# Nanobody mutations at the interface with an ANR family regulator

The target is an ANR family transcriptional regulator from Enterobacterales.

Target sequence: MAFINNDSPLYFRAARDAIRLEQAGKYFEAATAWLQAHRLARTRNNQIWSERRSDFCMKQLKREMYKGTSNEQST

Starting nanobody, numbered sequentially along the chain: QWQLVESGGGLVQAGGSLRLSCTASGFTFSDAIMGWYRQTAGNEREWVAFILDDGRIKYADSVKGRFTISRDNAKNTVYLQMNSLKPEDTAVYYCAAASEKYLFSSWGQGTPVTVSS

Predicted structure:
């Protein structure tokens, strides 16, 4: 027990999906996948990690919204 | 329970209009980022519009000037007014919601929109 992560394969699948979406810049989708991983997480480390990644993705989504507004250029 | 329910989809002729609605329950609506995505067969969902909790709005270039997103916090509802519809707007439209404060992110079930030429 002390040497084994007790989180299920479902957690790791959700986390891998979230990483793929985050790397693709699909931040709403990634945040959703990280929240799914967070609900599945049993270990404290994975709960904290998945929560922080979801928060990052949501902030990045907002940042992209504001960046588009502040980066208005004539075309 | 966190739920998003879309409505207002249907068949419309090119040049026509539709108004989509999405009613939310189970979270504090006024704190949520709300938005719309759309999806055609064989493709991933495409972003259409977002409205932030502070009221800031951004549209995809393909819909600017034709689509208007709005929200009514008293009714826990977000709207997408779609004008001057084109056949390429044909898709299943999904309501999207996110709140970092409540660790919530969700999709609606989708409402199909078909624009005939």
């Amino acid at each position: 027990m002390a040497f084994i992560n007790n989180d299920s394969p479902l957690y790791f699948r959700a986390a891998r999906d979230a990483i793929r979406l985050e790397q693709a810049g699909k931040y709403f989708e990634a945040a959703t996948a990280w929240l799914q991983a967070h609900r599945l997480a049993r270990t404290r480390n994975n709960q904290i990690w998945s929560e922080r990644r979801s928060d990052f993705c949501m902030k990045q989504l907002k940042r992209e919204m504001y960046k588009g507004t502040s980066n208005e250029q004539s075309t | 329970q966190w739920q998003l329910v879309e409505s207002g989809g249907g068949l419309v002729q090119a040049g026509g209009s539709l108004r989509l609605s999405c009613t939310a329950s189970g979270f504090t609506f006024s704190d949520a980022i709300m938005g719309w995505y759309r999806q055609t067969a064989g493709n991933e969902r495409e972003w259409v519009a977002f409205i932030l909790d502070d009221g800031r709005i951004k549209y995809a270039d393909s819909v600017k000037g034709r689509f208007t997103i709005s929200r009514d916090n008293a009714k826990n509802t977000v709207y997408l007014q779609m004008n001057s519809l084109k056949p390429e707007d044909t898709a299943v439209y999904y309501c999207a919601a996110a709140s970092e404060k409540y660790l919530f992110s969700s999709w609606g079930q989708g409402t199909p929109v078909t624009v005939s030429s």

All structures and binding effects here are computed, not measured.

## 1. S99G

The starting nanobody is our template, the design to beat. S99G removes a CDR3 side chain that only grazes target M58. Predicted binding is weaker, and the mutant cannot be placed reliably on the target. So faint a contact hardly explains this, though glycine may loosen the loop.

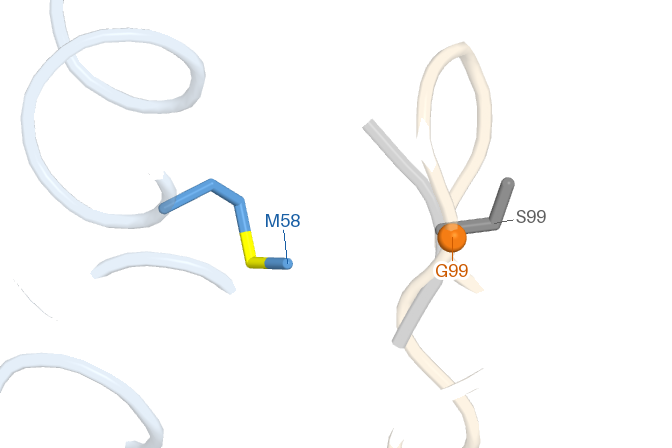
S99G near target M58, with the old side chain gray, the new one orange and target residues blue. These views use one predicted model apiece and draw its polar contacts as dashes; the discussion ignores those that don't recur across predictions.

## 2. K58V

Valine replaces the binder's K58, a CDR2 residue that lies against target M65 and hydrogen-bonds to the backbone of target E64. Computed binding goes down sharply. No dependable pose emerges, perhaps because this template relies on a bond that valine's side chain cannot make.

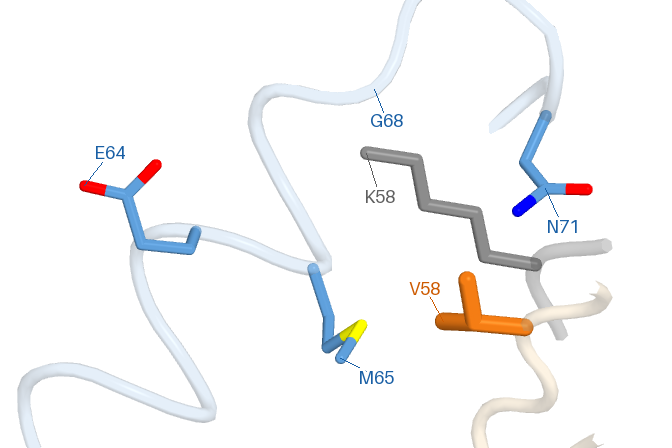
K58V with target E64, M65, G68 and N71.

## 3. D53Q/K58G

This mutant removes the same lysine side chain and neutralizes binder D53, which forms a salt bridge with target K62. The pair is computed to be unfavorable. Its placement is uncertain, and losing either polar interaction could be responsible.

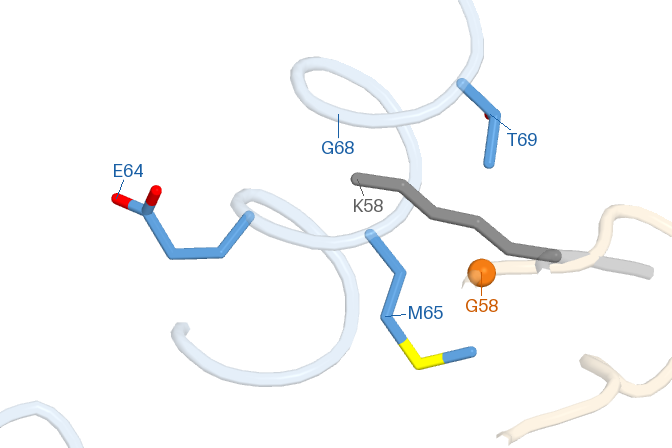
K58G with target E64, M65, G68 and T69.

## 4. S105W

In CDR3, S105 touches and hydrogen-bonds to target T32. With tryptophan there, predicted binding is about the same, so the template stays. The ring spreads over target T32, L35, Q36 and R39, but the added surface may only offset the lost hydrogen bond.

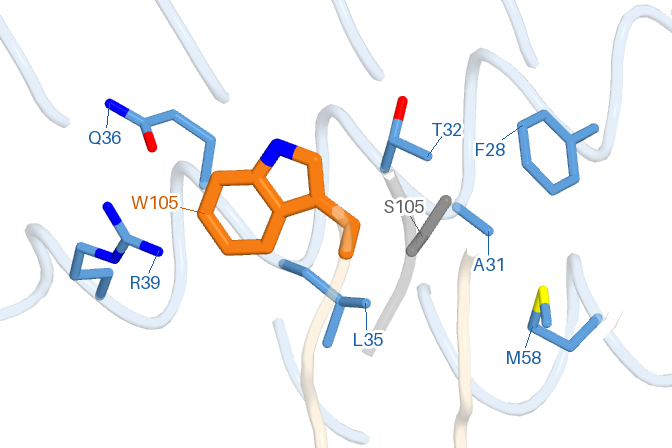
S105W with target residues including T32, L35, Q36 and R39.

## 5. K58Y

Tyrosine now replaces the binder lysine that contacts target E64 and M65. This mutant is predicted to bind far worse and has no reliable pose. A rigid ring probably cannot reproduce the flexible lysine's reach to the target backbone.

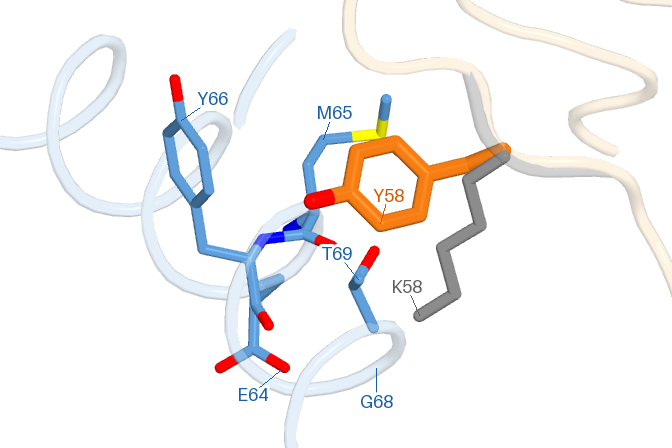
K58Y laid onto the template's pose, near target E64, M65 and Y66.

## 6. E100G/S105W

S105W returns beside target T32, joined by glycine in place of binder E100, which rests on target M58 and K59. Predicted binding is stronger, and this mutant becomes the template.

The tryptophan covers the same helical patch as before, G100 only brushes target M58, and binder R56 gains a hydrogen bond to the backbone of target M65. Since S105W alone is neutral, E100G likely supplies the gain, by itself or in concert with the tryptophan. Glycine may let CDR3 settle more comfortably.

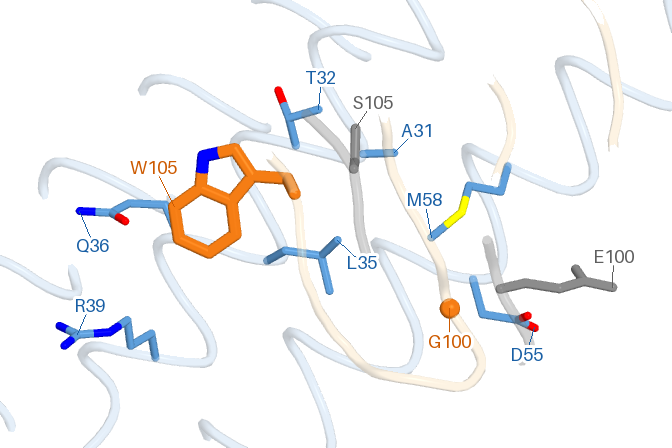
E100G/S105W with target residues including T32, L35, R39, D55 and M58.

## 7. I33F/D54K

I33, in CDR1, nestles among target F28, M58, L61 and K62, while D54, in CDR2, hydrogen-bonds to target Y66. Changing them to phenylalanine and lysine is computed to be strongly unfavorable. No clear pose remains. Repulsion between the new lysine and target K62 is plausible, but the ring's effect cannot be separated from it.

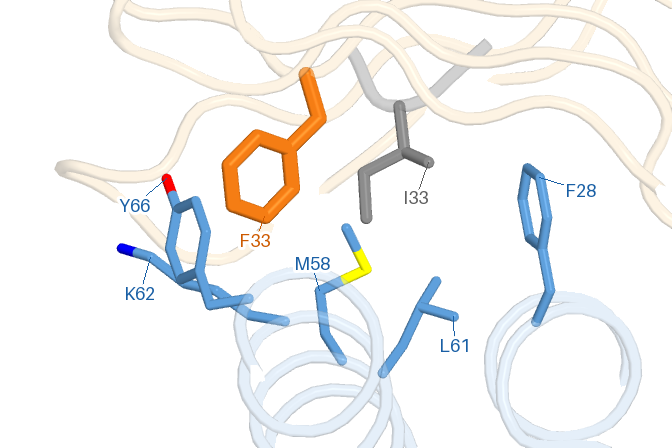
I33F with target F28, M58, L61, K62 and Y66.

## 8. A97G/S99K

Both mutations fall in CDR3, where A97 lightly touches target F28 and T32, and S99 skims target L35 and M58. Computed binding goes down steeply, leaving the complex poorly defined. These marginal contacts explain little, so the original residues may instead support the loop's shape.

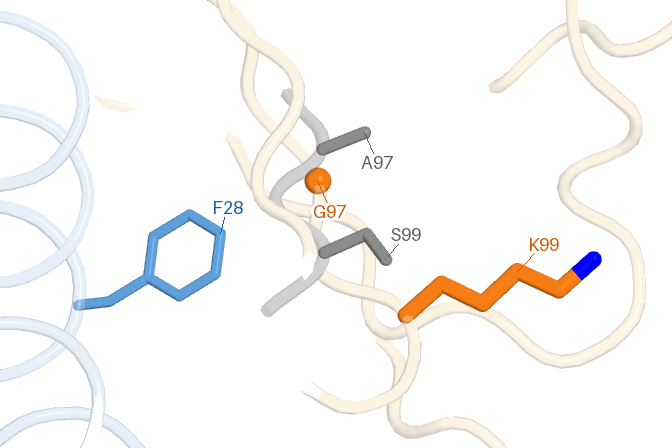
A97G/S99K near target F28.

## 9. L52F/D53Y

Two aromatic rings enter CDR2, replacing L52, which leans on target K62, M65 and Y66, and D53, the charge partner of target K62. Predicted binding is much weaker. There is no trustworthy pose to inspect, but crowding and the lost salt bridge are both reasonable suspects.

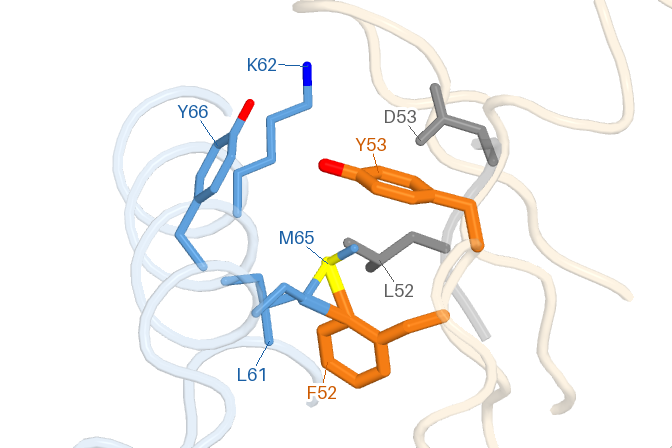
L52F/D53Y with target L61, K62, M65 and Y66.

## 10. R56A/F104R

R56A shortens a CDR2 residue that lies along target M65 and Y66 and bonds to the M65 backbone. F104R alters a CDR3 residue just within reach of target L35. Computed binding is essentially unchanged, and neither mutation is kept. Alanine still meets target Y66 and the new arginine stays peripheral, suggesting that the backbone bond is dispensable.

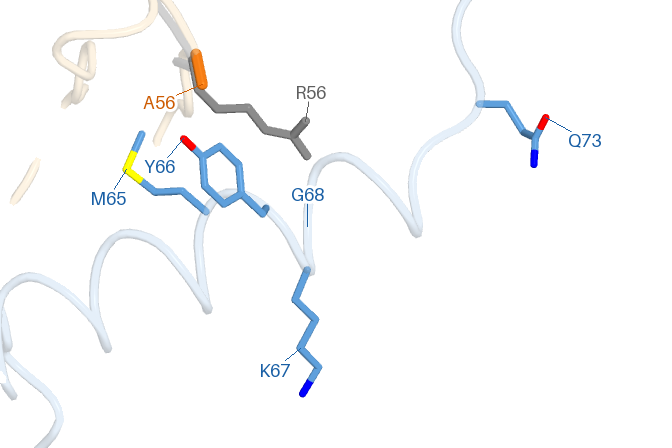
R56A with target residues including M65 and Y66.

## 11. I33D/L52F

Aspartate replaces binder I33 amid target F28, M58, L61 and K62, and phenylalanine again replaces binder L52 beside target K62, M65 and Y66. The mutant is predicted to bind far worse, with no convincing placement. Burying a charge in a largely hydrophobic patch is probably costly, although L52F, common to two large losses, may contribute.

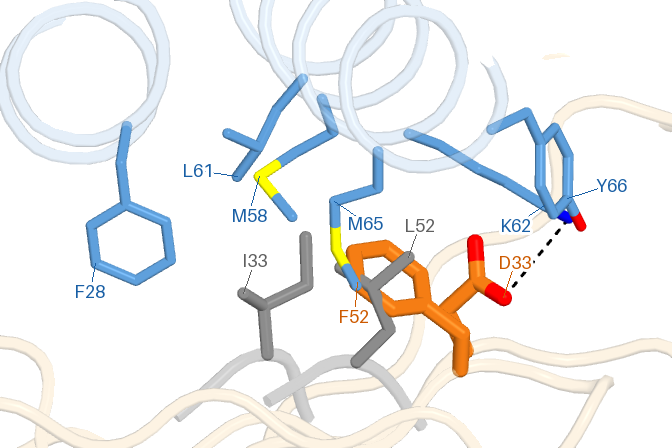
I33D/L52F with target F28, M58, L61, K62, M65 and Y66.

## 12. I33Y/F50I

Binder I33 becomes tyrosine, while F50 in CDR2 becomes isoleucine. The old residues share target F28 and L61, and the phenylalanine also touches target M65. The combination is computed to be favorable, and both mutations enter the template.

Binder Y33 keeps its predecessor's contacts and adds a hydrogen bond to the backbone of target M58. Binder I50 retains the phenylalanine's partners. Elsewhere, binder D54 gains a salt bridge with target K62, and framework W107 a hydrogen bond to target T32, while binder A98 loses its packing against target F28. Shrinking one side chain may make room for its enlarged neighbor.

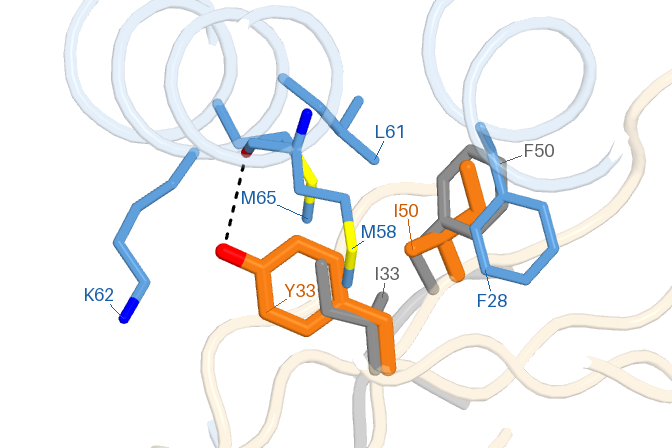
I33Y/F50I with target F28, M58, L61, K62 and M65.

## 13. G55S/K58T

These CDR2 mutations replace G55, which has no consistent target contact, and K58, which now only rests against target M65. Predicted binding holds level, and the template is unchanged. Serine stays out of steady contact, and threonine preserves the packing. The lysine's bond to target E64 is already absent here, which may explain why replacement is tolerated now but was costly earlier.

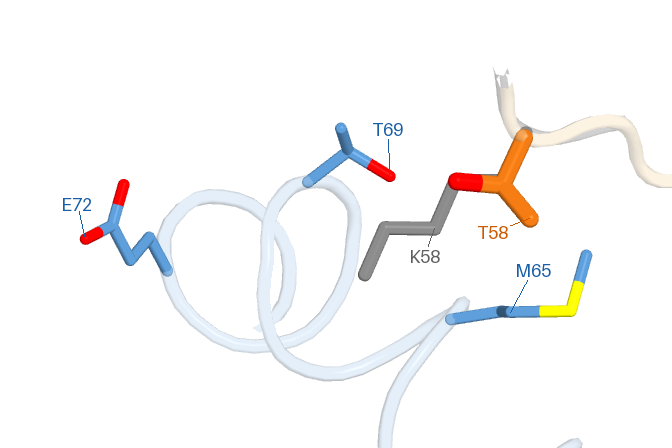
K58T with target M65, T69 and E72.

## 14. G100R/L103T

In CDR3, arginine replaces the glycine near target M58, and threonine replaces the leucine lying against target L35 and E51. Computed binding goes down.

The arginine contacts target M58 and forms a salt bridge with target D55, but the threonine meets target H38 instead of the leucine's partners, and binder Y33 loses contact with target K62. The lost packing, or the loss of glycine's flexibility, may outweigh the new charge pair.

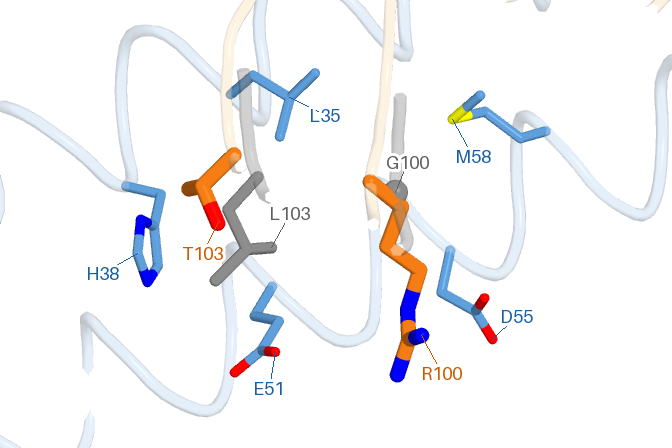
G100R/L103T with target L35, H38, E51, D55 and M58.

## 15. I50F/I57T

I50F restores the ring where the binder meets target F28, L61 and M65, while I57T changes a CDR2 residue that scarcely reaches target M65. Predicted binding is weaker.

Phenylalanine touches the same residues, yet the hydrogen bonds from binder Y33 to target M58 and from binder W107 to target T32 disappear. This supports the idea that a smaller residue at position 50 lets the binder seat better, though I57T may share the blame.

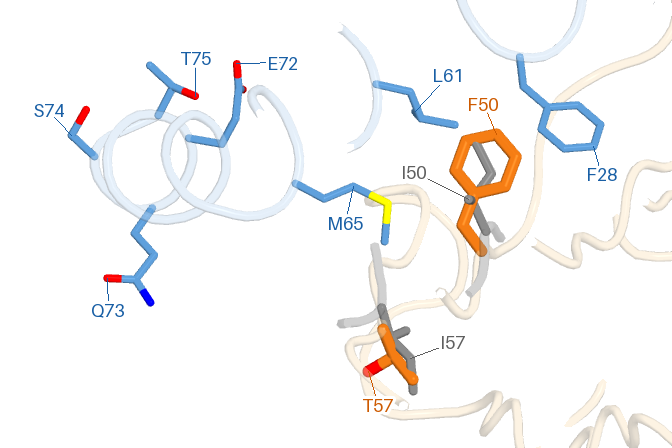
I50F/I57T with target residues including F28, L61 and M65.

## 16. I50F/W105L

The same I50F mutation, beside target F28, L61 and M65, now accompanies leucine in place of binder W105, which covers target T32, L35, Q36 and R39. The result is computed to be highly unfavorable, and no pose is secure. Leucine offers neither tryptophan's breadth nor serine's hydroxyl, which may compound a poorer fit at position 50.

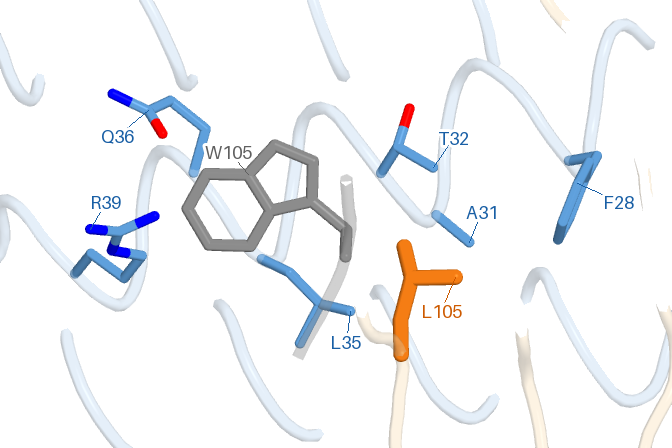
W105L with target residues including T32, L35, Q36 and R39.

## 17. W105S

Binder W105 alone reverts to serine, withdrawing its ring from target T32, L35, Q36 and R39. Computed binding goes up, and the mutation is kept.

Serine hydrogen-bonds to the backbone of target T32 and still touches target L35, while binder L103 gains contact with target H38. The small polar residue may let CDR3 sit closer. Serine and tryptophan were roughly equivalent in the starting design, so the preference appears to depend on the other mutations.

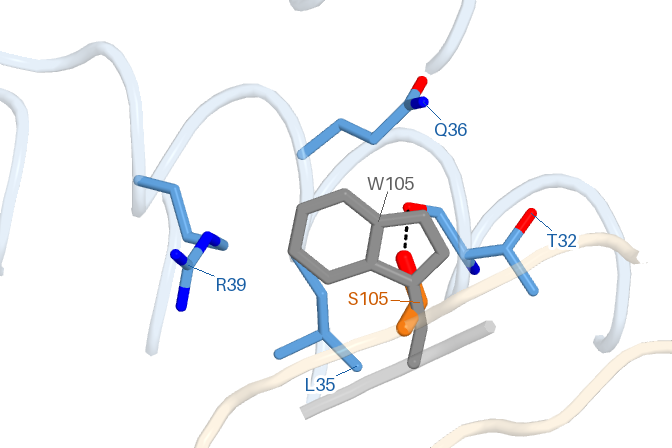
W105S with target T32, L35, Q36 and R39.

## What the predictions favor

The best design is mutant 17, which carries I33Y/F50I/E100G and is predicted to bind far better than the start.

Final sequence: QWQLVESGGGLVQAGGSLRLSCTASGFTFSDAYMGWYRQTAGNEREWVAIILDDGRIKYADSVKGRFTISRDNAKNTVYLQMNSLKPEDTAVYYCAAASGKYLFSSWGQGTPVTVSS

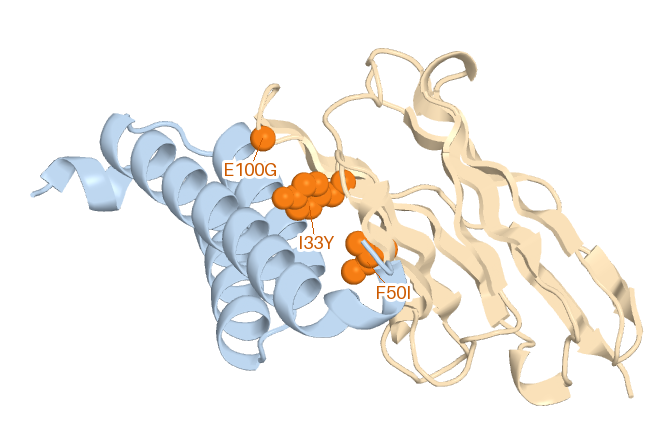
The final complex, with the target pale blue, the binder pale orange and side chains that differ from the start as orange spheres.

The predictions favor covering the target's hydrophobic F28, M58, L61 and M65 with side chains sized to fit together: tyrosine at binder position 33, which also bonds to the target backbone, isoleucine at 50 and leucine at 52. Around them, binder D53 and D54 pair with target K62. Framework Y37 contacts target F28 and E29, and framework E44 pairs with target K26, though neither position is varied.

In CDR3, the preferred combination is glycine at 100, leucine at 103 and serine at 105, which joins binder W107 in hydrogen-bonding to target T32. Binder positions 55, 56 and 104 appear tolerant, while tolerance at 58 seems to depend on the template.

Although mostly drawn from paired mutations, the predictions argue against charge at binder position 33, rings at 50 or 52, replacing the aspartates at 53 and 54, and disturbing binder A97 or S99. Overall, they favor snug packing and well-placed hydrogen bonds over extra bulk.